Scientist: The target is the Core-2/I-Branching enzyme from Ancylostomatidae.

Target sequence: MMPLRCGALIKVEIKENHDVIIKSPYEMVTIFELLDGANDVEITPCPEDRLNPNKTWDARSLRLFPNESAVSEKQLNASLSFAKGAVQASLSRAAVEWLVLTANLTTLIQQINEMPFGVDEILLESLQISDDIDMPGRFTSKCLAQGQNTDFITRMSHWTYGEKEGCKSRYIRNALCVLGVEDLHSLSQYPNIMANKMLPEFDYAIVECVHEMIFNRTFLGQVDHPLDTEYYSNMVNVKYHKNRKRPDPSYVLNCRPRTIEWQQYPYP

Starting minibinder: SKMSLKELLEDVEDADSLQDLLRALLDFADSRDADFLYVIISDSDDDDDSVDVISDEDGKYIIIIVTSGSGVVVILVFSS

The predicted pose of the binder on its target:
């Protein structure tokens, strides 16, 4: 029941990077309620060449906490752990409040910017896994230390790095698959909030069809595919965060993703 | 005490940092007594500042897309 025509009533397009929202407002609220205050931040290893080796990264050197009475001694004595990931992230209210009212990021941003590689791929990711800095909604460094990356739902993209057969459209721009109408079924099932990359000059119809899909979910209900609420509730960072809020003695951190993850992010 | 979208856009245009931008968004959400807030951070190559709003017919969900000339895009999702 997915019409070929795609309406403009819920047209959301993030200019220049060609991200397209693929969830309805209802779906986004439901997803973020299920995240339960956990942040969604992609976590991968940070290359050593992204950081100036002559700098110090402890909270005091960074002047990270200008009001020292507002934070714990453990936070004041903490050092940053480093991670890298997508520019895109989803932050809870508590995290945003902390970034505005508690932390001062000026020195941290300046020090990361001293290297030629993007601060926008390191800042939030490093805060997200720096246990003793303790940003609200954070995850932990423990999984990355075991060589395990995190799931990431804010944005879907297919990096091709020489794998052109992996793009259903068979079109690549800047090492990313360009999505076309042949991707519509997959887009309807992805857990992600937005998808990259859709180029109207390449495939005008996919953008319109996604907008129509969102329109139908908004005004006609969840008529095509149900939201997989169990997936979100069982994300590793969400369960970690819930246990920090309400400790459960039976809880054990499991850094390995669920086995059905590839089915929700089909490679081909 | 409701902050208008025009006032939000003015604060976005005046923002000199990520923290300034996030402060403007918090002030906007607080002026609306938002029960629920998540902020999506993204990037943009667009130099223009803008604020776009999408809501359902009942006004139950509000999605506000803020594009900053510094290249930061913020999406607010909240229930009013």
């Amino acid at each position: 029941m997915m019409p070929l025509r795609c309406g403009a009533l819920i047209k959301v397009e993030i200019k220049e990077n060609h991200d397209v929202i693929i969830k309805s407002p209802y779906e986004m609220v439901t997803i973020f309620e299920l995240l339960d205050g956990a942040n969604d931040v992609e976590i991968t290893p940070c290359p050593e060449d992204r950081l100036n080796p002559n700098k110090t990264w402890d909270a005091r050197s960074l002047r990270l906490f200008p009001n020292e009475s507002a934070v714990s001694e453990k936070q004041l004595n903490a050092s940053l752990s480093f991670a890298k990931g997508a520019v895109q992230a989803s932050l809870s209210r508590a995290a945003v409040e902390w970034l505005v009212l508690t932390a001062n990021l000026t020195t941290l941003i300046q020090q990361i910017n001293e290297m030629p590689f993007g601060v926008d791929e390191i800042l939030l990711e490093s805060l997200q896994i720096s246990d003793d800095i303790d940003m609200p909604g954070r995850f932990t460094s423990k999984c990355l230390a075991q060589g395990q990356n995190t799931d990431f739902i804010t944005r879907m993209s297919h990096w091709t790095y020489g794998e052109k057969e992996g793009c259903k459209s068979r079109y690549i721009r800047n090492a990313l698959c360009v999505l076309g109408v042949e991707d519509l079924h997959s887009l309807s099932q992805y857990p992600n909030i937005m998808a990259n990359k859709m180029l109207p000059e390449f495939d005008y119809a996919i953008v319109e069809c996604v907008h129509e899909m969102i329109f139908n979910r908004t005004f006609l209900g969840q008529v095509d595919h149900p939201l997989d609420t169990e997936y979100y509730s069982n994300m590793v960072n969400v369960k970690y965060h819930k246990n920090r809020k309400r400790p459960d003695p039976s809880y054990v951190l499991n850094c390995r993703p669920r086995t059905i993850e590839w089915q929700q992010y089909p490679y081909p | 005490s409701k902050m208008s979208l025009k006032e939000l856009l003015e604060d976005v245009e005046d923002a000199d940092s990520l923290q300034d931008l996030l402060r403007a968004l918090l002030d906007f959400a607080d002026s609306r007594d938002a029960d629920f807030l998540y902020v999506i951070i993204s990037d943009s190559d667009d130099d223009d500042d803008s604020v776009d709003v999408i809501s359902d017919e009942d006004g139950k969900y509000i999605i506000i897309i803020v594009t900053s000339g510094s290249g930061v895009v913020v999406i607010l999702v909240f229930s009013s």

Colleague: All structures and outcomes here are computed rather than measured, with each effect drawn from a comparison of predicted interfaces.

Scientist: In the first trial, does the binder gain or lose affinity with A29V+F36Y+Y61L+V77A?

Colleague: It loses a great deal of predicted affinity. In the binder's sheet, Y61 covers target P25, Y26 and V29, whereas leucine reaches only V29. Shrinking V77 gives up target M28, V29 and F32, and loop residue 36 loses target F32 and E33. Helix position 29 just grazes target R93 either way. Lost hydrophobic coverage is the likely cause, though no single mutation can be blamed.

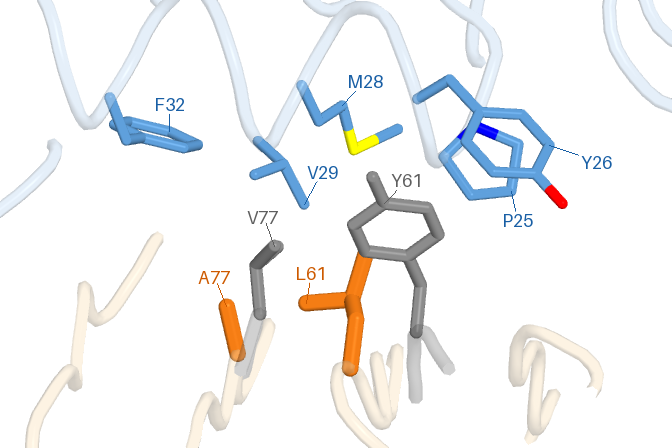
Y61L and V77A near target P25, Y26, M28, V29 and F32, with old side chains gray, new ones orange and target residues blue. Here and below, any dashes link polar atoms that lie close in one sampled model; the text follows the consensus of the predictions, so the two can differ.

Scientist: Should I expect A29Q+L37W+I40Y+I41M to leave binding intact, or change it?

Colleague: Expect a large change for the worse. In the starting design, the binder's first strand makes backbone hydrogen bonds from L37 to target R93 and from I41 to target A89, while I40 rests against target F32. Bulkier side chains might disrupt this pairing, but the variant cannot be placed reliably, so its contacts are unknown.

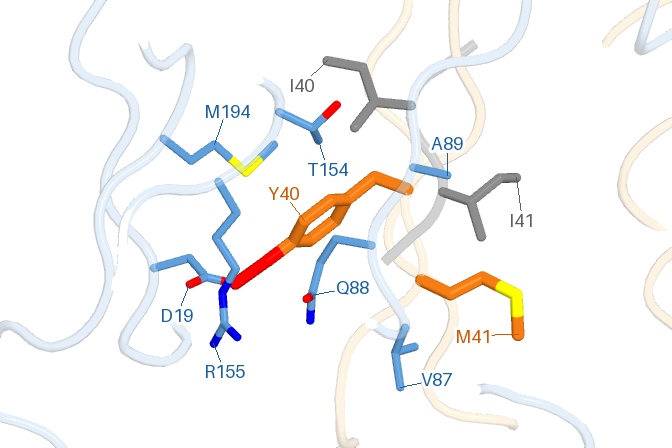
I40Y and I41M near target D19, V87, Q88, A89 and M194.

Scientist: Would L37Y+D52E+D56F+E57D hurt how the binder sticks?

Colleague: No, it's predicted to help, and it becomes the running best. Y37 keeps the backbone bond to target R93, adds contact with target F32 and E33, and hydrogen-bonds to E33. On the second strand, F56 lies against target P25 and Y26, where aspartate made no lasting contact. Loop residue 57 moves from target F219 to Y26, and residue 52 stays unengaged. The new aromatic rings plausibly help by covering more surface, but neither is tested alone.

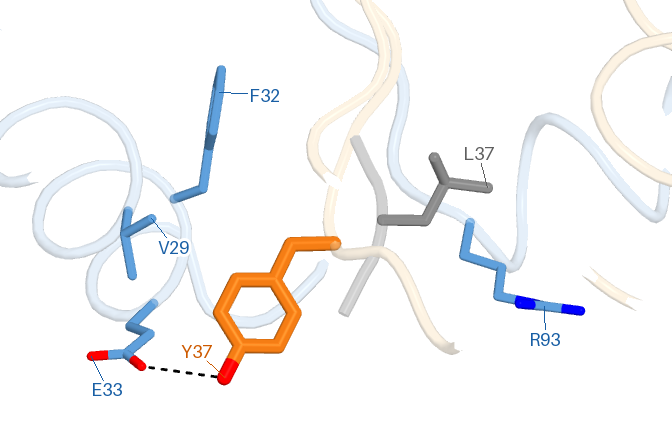
L37Y beside target V29, F32, E33 and R93.

Scientist: Does adding L76Y gain or lose affinity compared with that running best?

Colleague: It loses predicted affinity, so leucine stays. Neither side chain at this fourth-strand position steadily touches the target, so the contacts don't explain the loss.

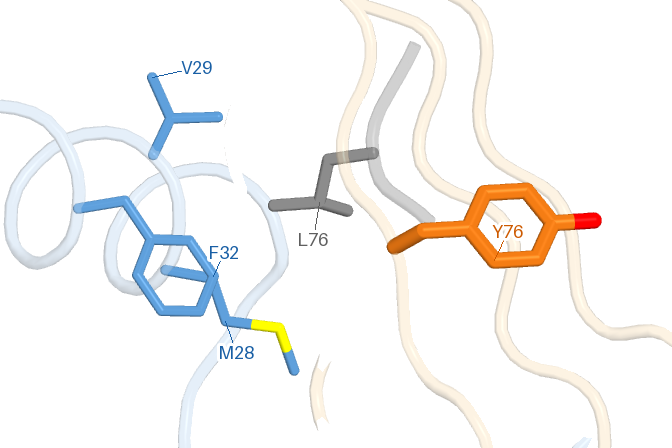
L76Y with target M28, V29 and F32.

Scientist: Does G69D leave binding intact, or change it?

Colleague: Predicted binding stays about the same, and the mutation isn't kept. This loop position is off the interface with either residue. A salt bridge appears between binder E52 and target K15, without evident benefit.

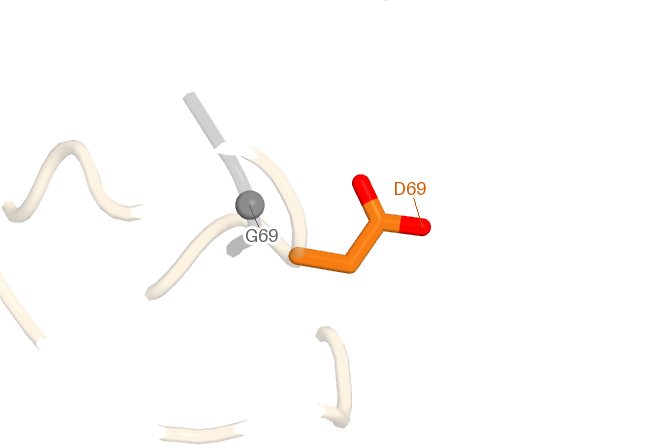
G69D, with no target residue near enough to draw.

Scientist: Would D57E hurt?

Colleague: No, the prediction shows no real effect, and D57 stays. Both acids lean against target Y26, suggesting that this loop tolerates the extra methylene.

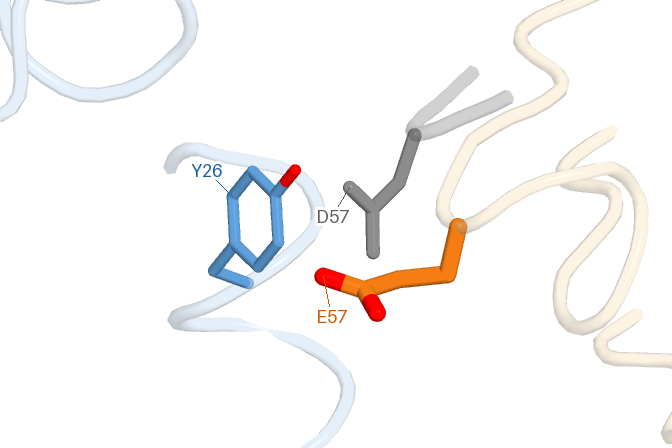
D57E beside target Y26.

Scientist: Is affinity gained or lost with I41V+D45N+E52Q+I63D?

Colleague: Lost, according to the prediction, and the binder shifts on the target. V41 retains its backbone bond, but its side chain meets target A89 instead of L91. Loop residue 45 leaves target E16, while Q52 brushes target V12 and E16. On the third strand, D63 puts a charge against the nonpolar ring of target P25, where isoleucine sat. That could be costly, though the effects can't be separated.

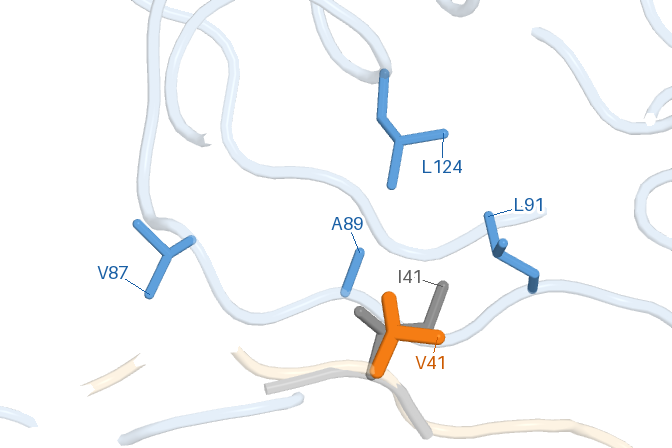
I41V near target V87, A89, L91 and L124.

Scientist: Should I expect Q19E to change binding?

Colleague: Expect it to stay intact. On the second helix, Q19 lies against target L105, while glutamate only skims target L99, V100 and L105. The closer contact seems to matter little, and the running best is unchanged.

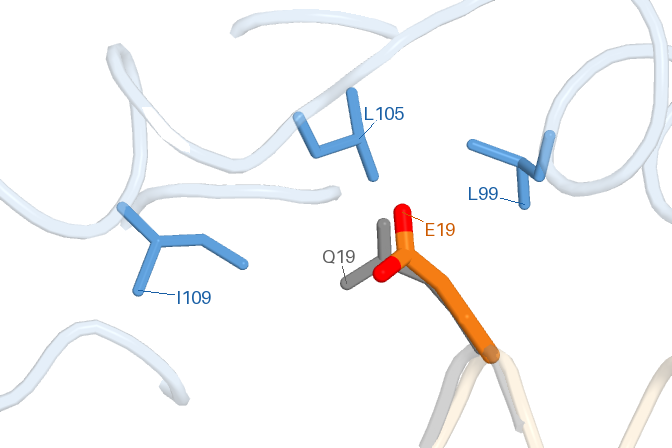
Q19E near target L99, L105 and I109.

Scientist: Would I41L+D45E+E52H+I54V hurt?

Colleague: Yes, it's predicted to hurt, so the set is dropped. L41 holds target A89 and L91 as isoleucine does. Residue 45 trades a like-charge approach to target E16 for a salt bridge with target K197. On the second strand, H52 and V54 newly reach target K15 and V12, respectively. These contacts look favorable and leave the loss unexplained.

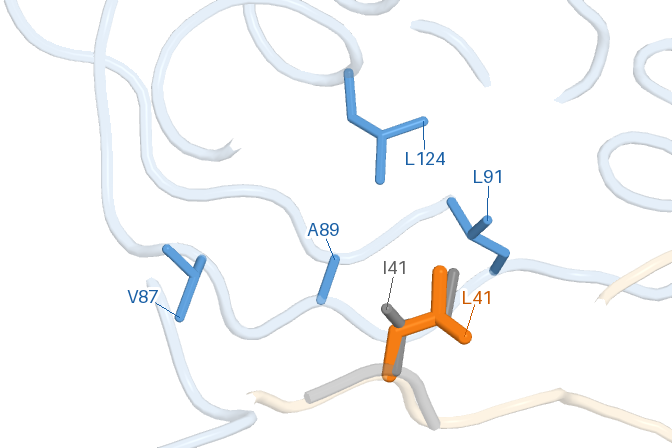
I41L near target V87, A89, L91 and L124.

Scientist: Does F36L gain or lose affinity?

Colleague: Neither; modelled affinity is conserved, and F36 stays. Both side chains lie along target R93, although binder A34 loses its backbone hydrogen bond to that arginine. An aromatic ring appears dispensable at this loop position.

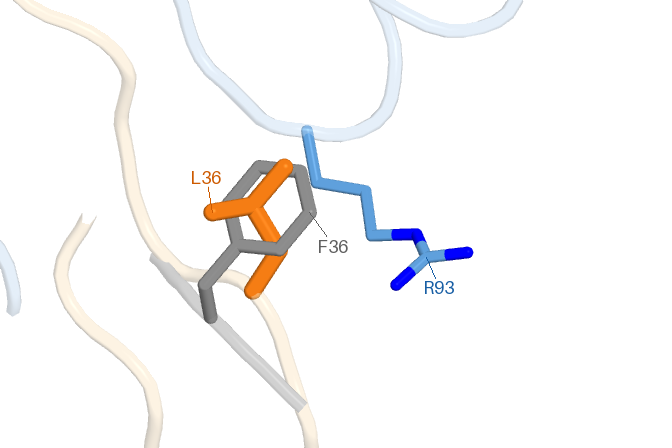
F36L beside target R93.

Scientist: Will R23V+L26F+D46V+F78D leave binding intact?

Colleague: No, predicted binding changes for the worse. On the helix, residue 23 still meets target V100, and F26 adds target L101 to leucine's contacts with E97 and V100. Positions 46 and 78 remain off the interface. The contacts offer no clear cause, though valine in a helix or aspartate in a strand might destabilize the binder itself.

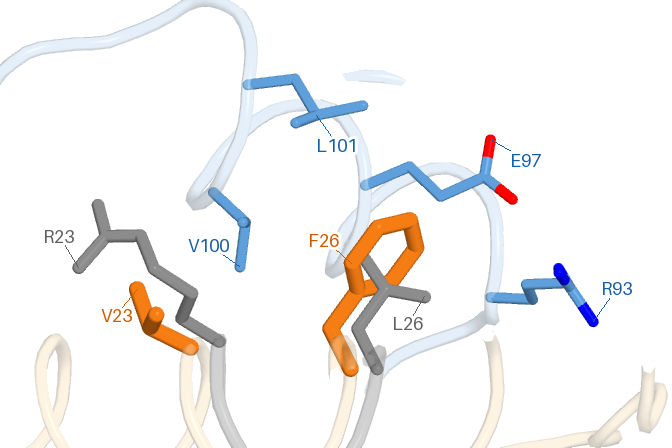
L26F and R23V near target R93, E97, V100 and L101.

Scientist: Would V39T hurt how it sticks?

Colleague: Yes, weaker binding is predicted. In the middle of the first strand, threonine preserves the backbone bond to target L91 but loses valine's contact with target V96, and the binder shifts. The two side chains are similar in size, so the likely problem is a hydroxyl replacing a methyl in a nonpolar spot.

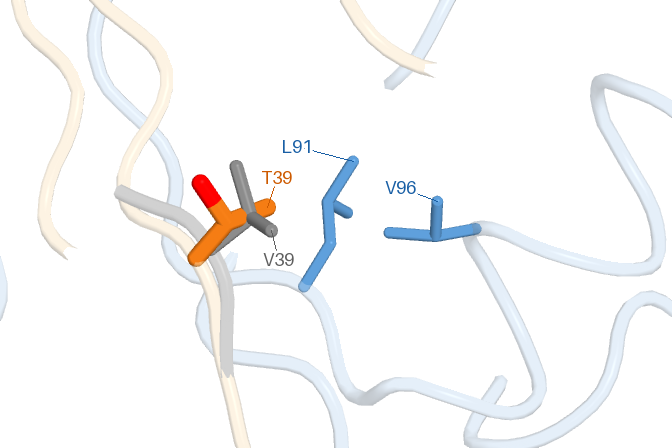
V39T beside target L91 and V96.

Scientist: Does L26P+D30E+Y37F+V39A gain or lose affinity?

Colleague: It loses heavily in the prediction. Binder P26 no longer reaches target V100, and proline tends to break helices. E30 loses aspartate's salt bridge with target R93. F37 lacks the hydroxyl for bonding to target E33 and moves from target F32 and E33 to R93 and V96. A39 loses target V96. Both strand residues keep their backbone bonds, which suggests that pairing alone isn't enough.

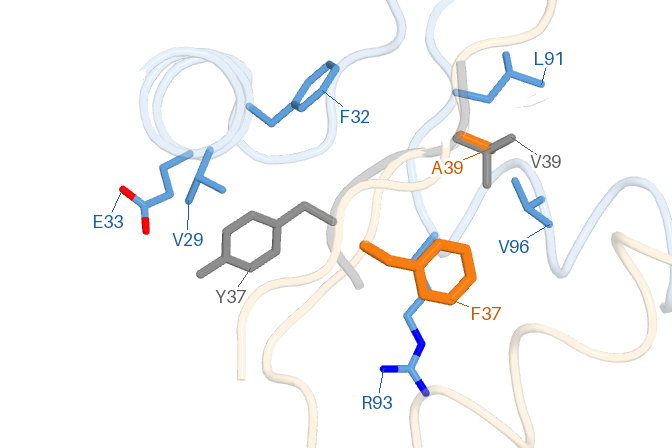
Y37F and V39A near target F32, E33, L91, R93 and V96.

Scientist: Should I expect I41L alone to leave binding intact, or change it?

Colleague: Expect a change for the better, making this the running best. The backbone bond to target A89 persists while the side-chain contact with target L91 drops out, so the contacts don't explain the gain. Leucine's different branching may suit this end of the strand. The earlier loss with I41L therefore seems to come from its companion mutations or their combination with it.

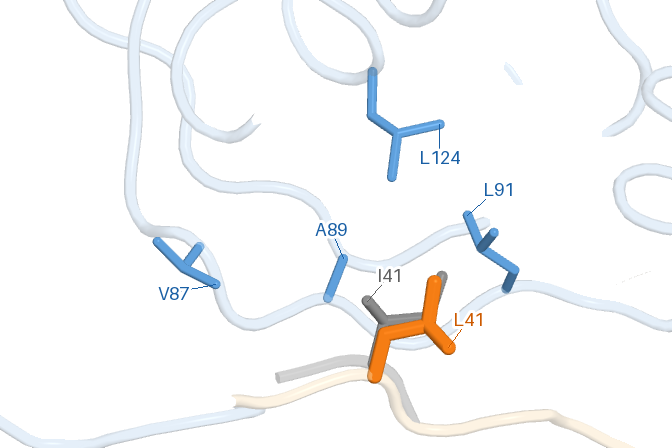
I41L with target V87, A89, L91 and L124.

Scientist: Would L22I+F36L+I54V+F56L hurt?

Colleague: Yes, it's predicted to hurt badly. Helix residue 22 exchanges target L99 for V100, L36 loses target V96, and V54 leaves target P25 and only grazes L9. L56 keeps target P25 and Y26 but trades V29 for T218 and F219. Binder D35 also loses its salt bridge to target R93, and Y37 loses target F32. F36L alone was tolerated earlier, so the other mutations or their combined effect are likelier causes.

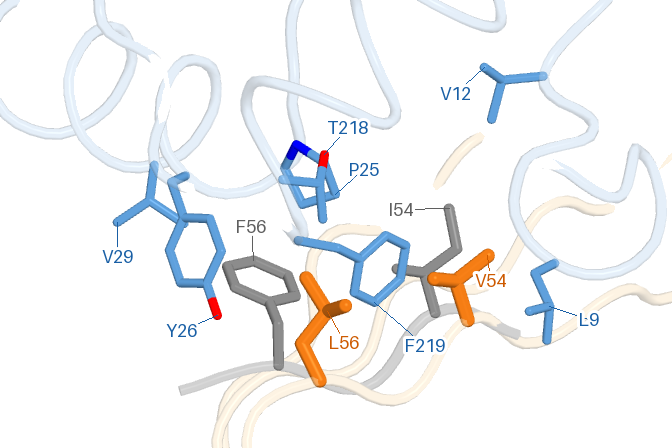
F56L and I54V near target L9, P25, Y26, V29, T218 and F219.

Scientist: Which design is best overall?

Colleague: The one carrying L37Y+I41L+D52E+D56F+E57D. It is predicted to bind far better than the start, with a confidently modelled interface.

Final sequence: SKMSLKELLEDVEDADSLQDLLRALLDFADSRDADFYYVILSDSDDDDDSVEVISFDDGKYIIIIVTSGSGVVVILVFSS

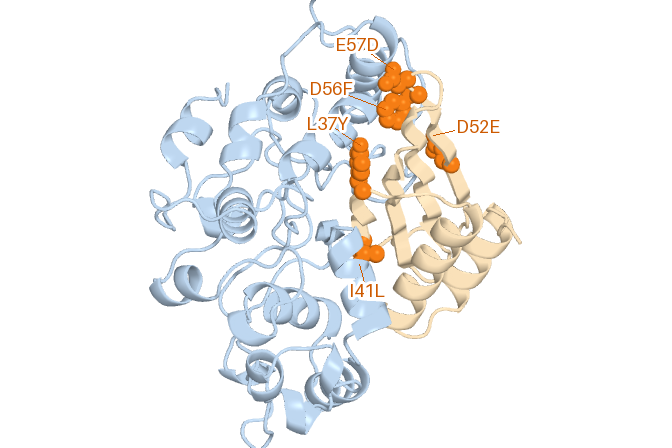
The final complex, with the target pale blue, the binder pale orange and side chains that differ from the start as orange spheres.

Scientist: What does this target want from a binder?

Colleague: The predictions favor a strand whose positions 37, 39 and 41 pair with the backbone of target R93, L91 and A89. Single mutations support nonpolar valine over threonine at 39 and leucine over isoleucine at 41. Binder Y38, never varied, nestles among target F32, L35 and S90 to S92.

Beside the strand, they favor tyrosine at 37 for target F32 and E33, phenylalanine at 56 for target P25, Y26 and V29, and hydrophobic coverage from binder I54, Y61, I63 and V77. On the helix, L22 and L26 cover target V96, L99 and V100, while D30 joins loop residue D35 in pairing with target R93. These preferences are less certain because they rest on contacts and grouped mutations.

Binder positions 19, 36, 57 and 69 tolerate the single mutations tried. The predictions argue against tyrosine at 76 and, more tentatively, against shrinking or charging the sheet's hydrophobic face or putting proline in the helix.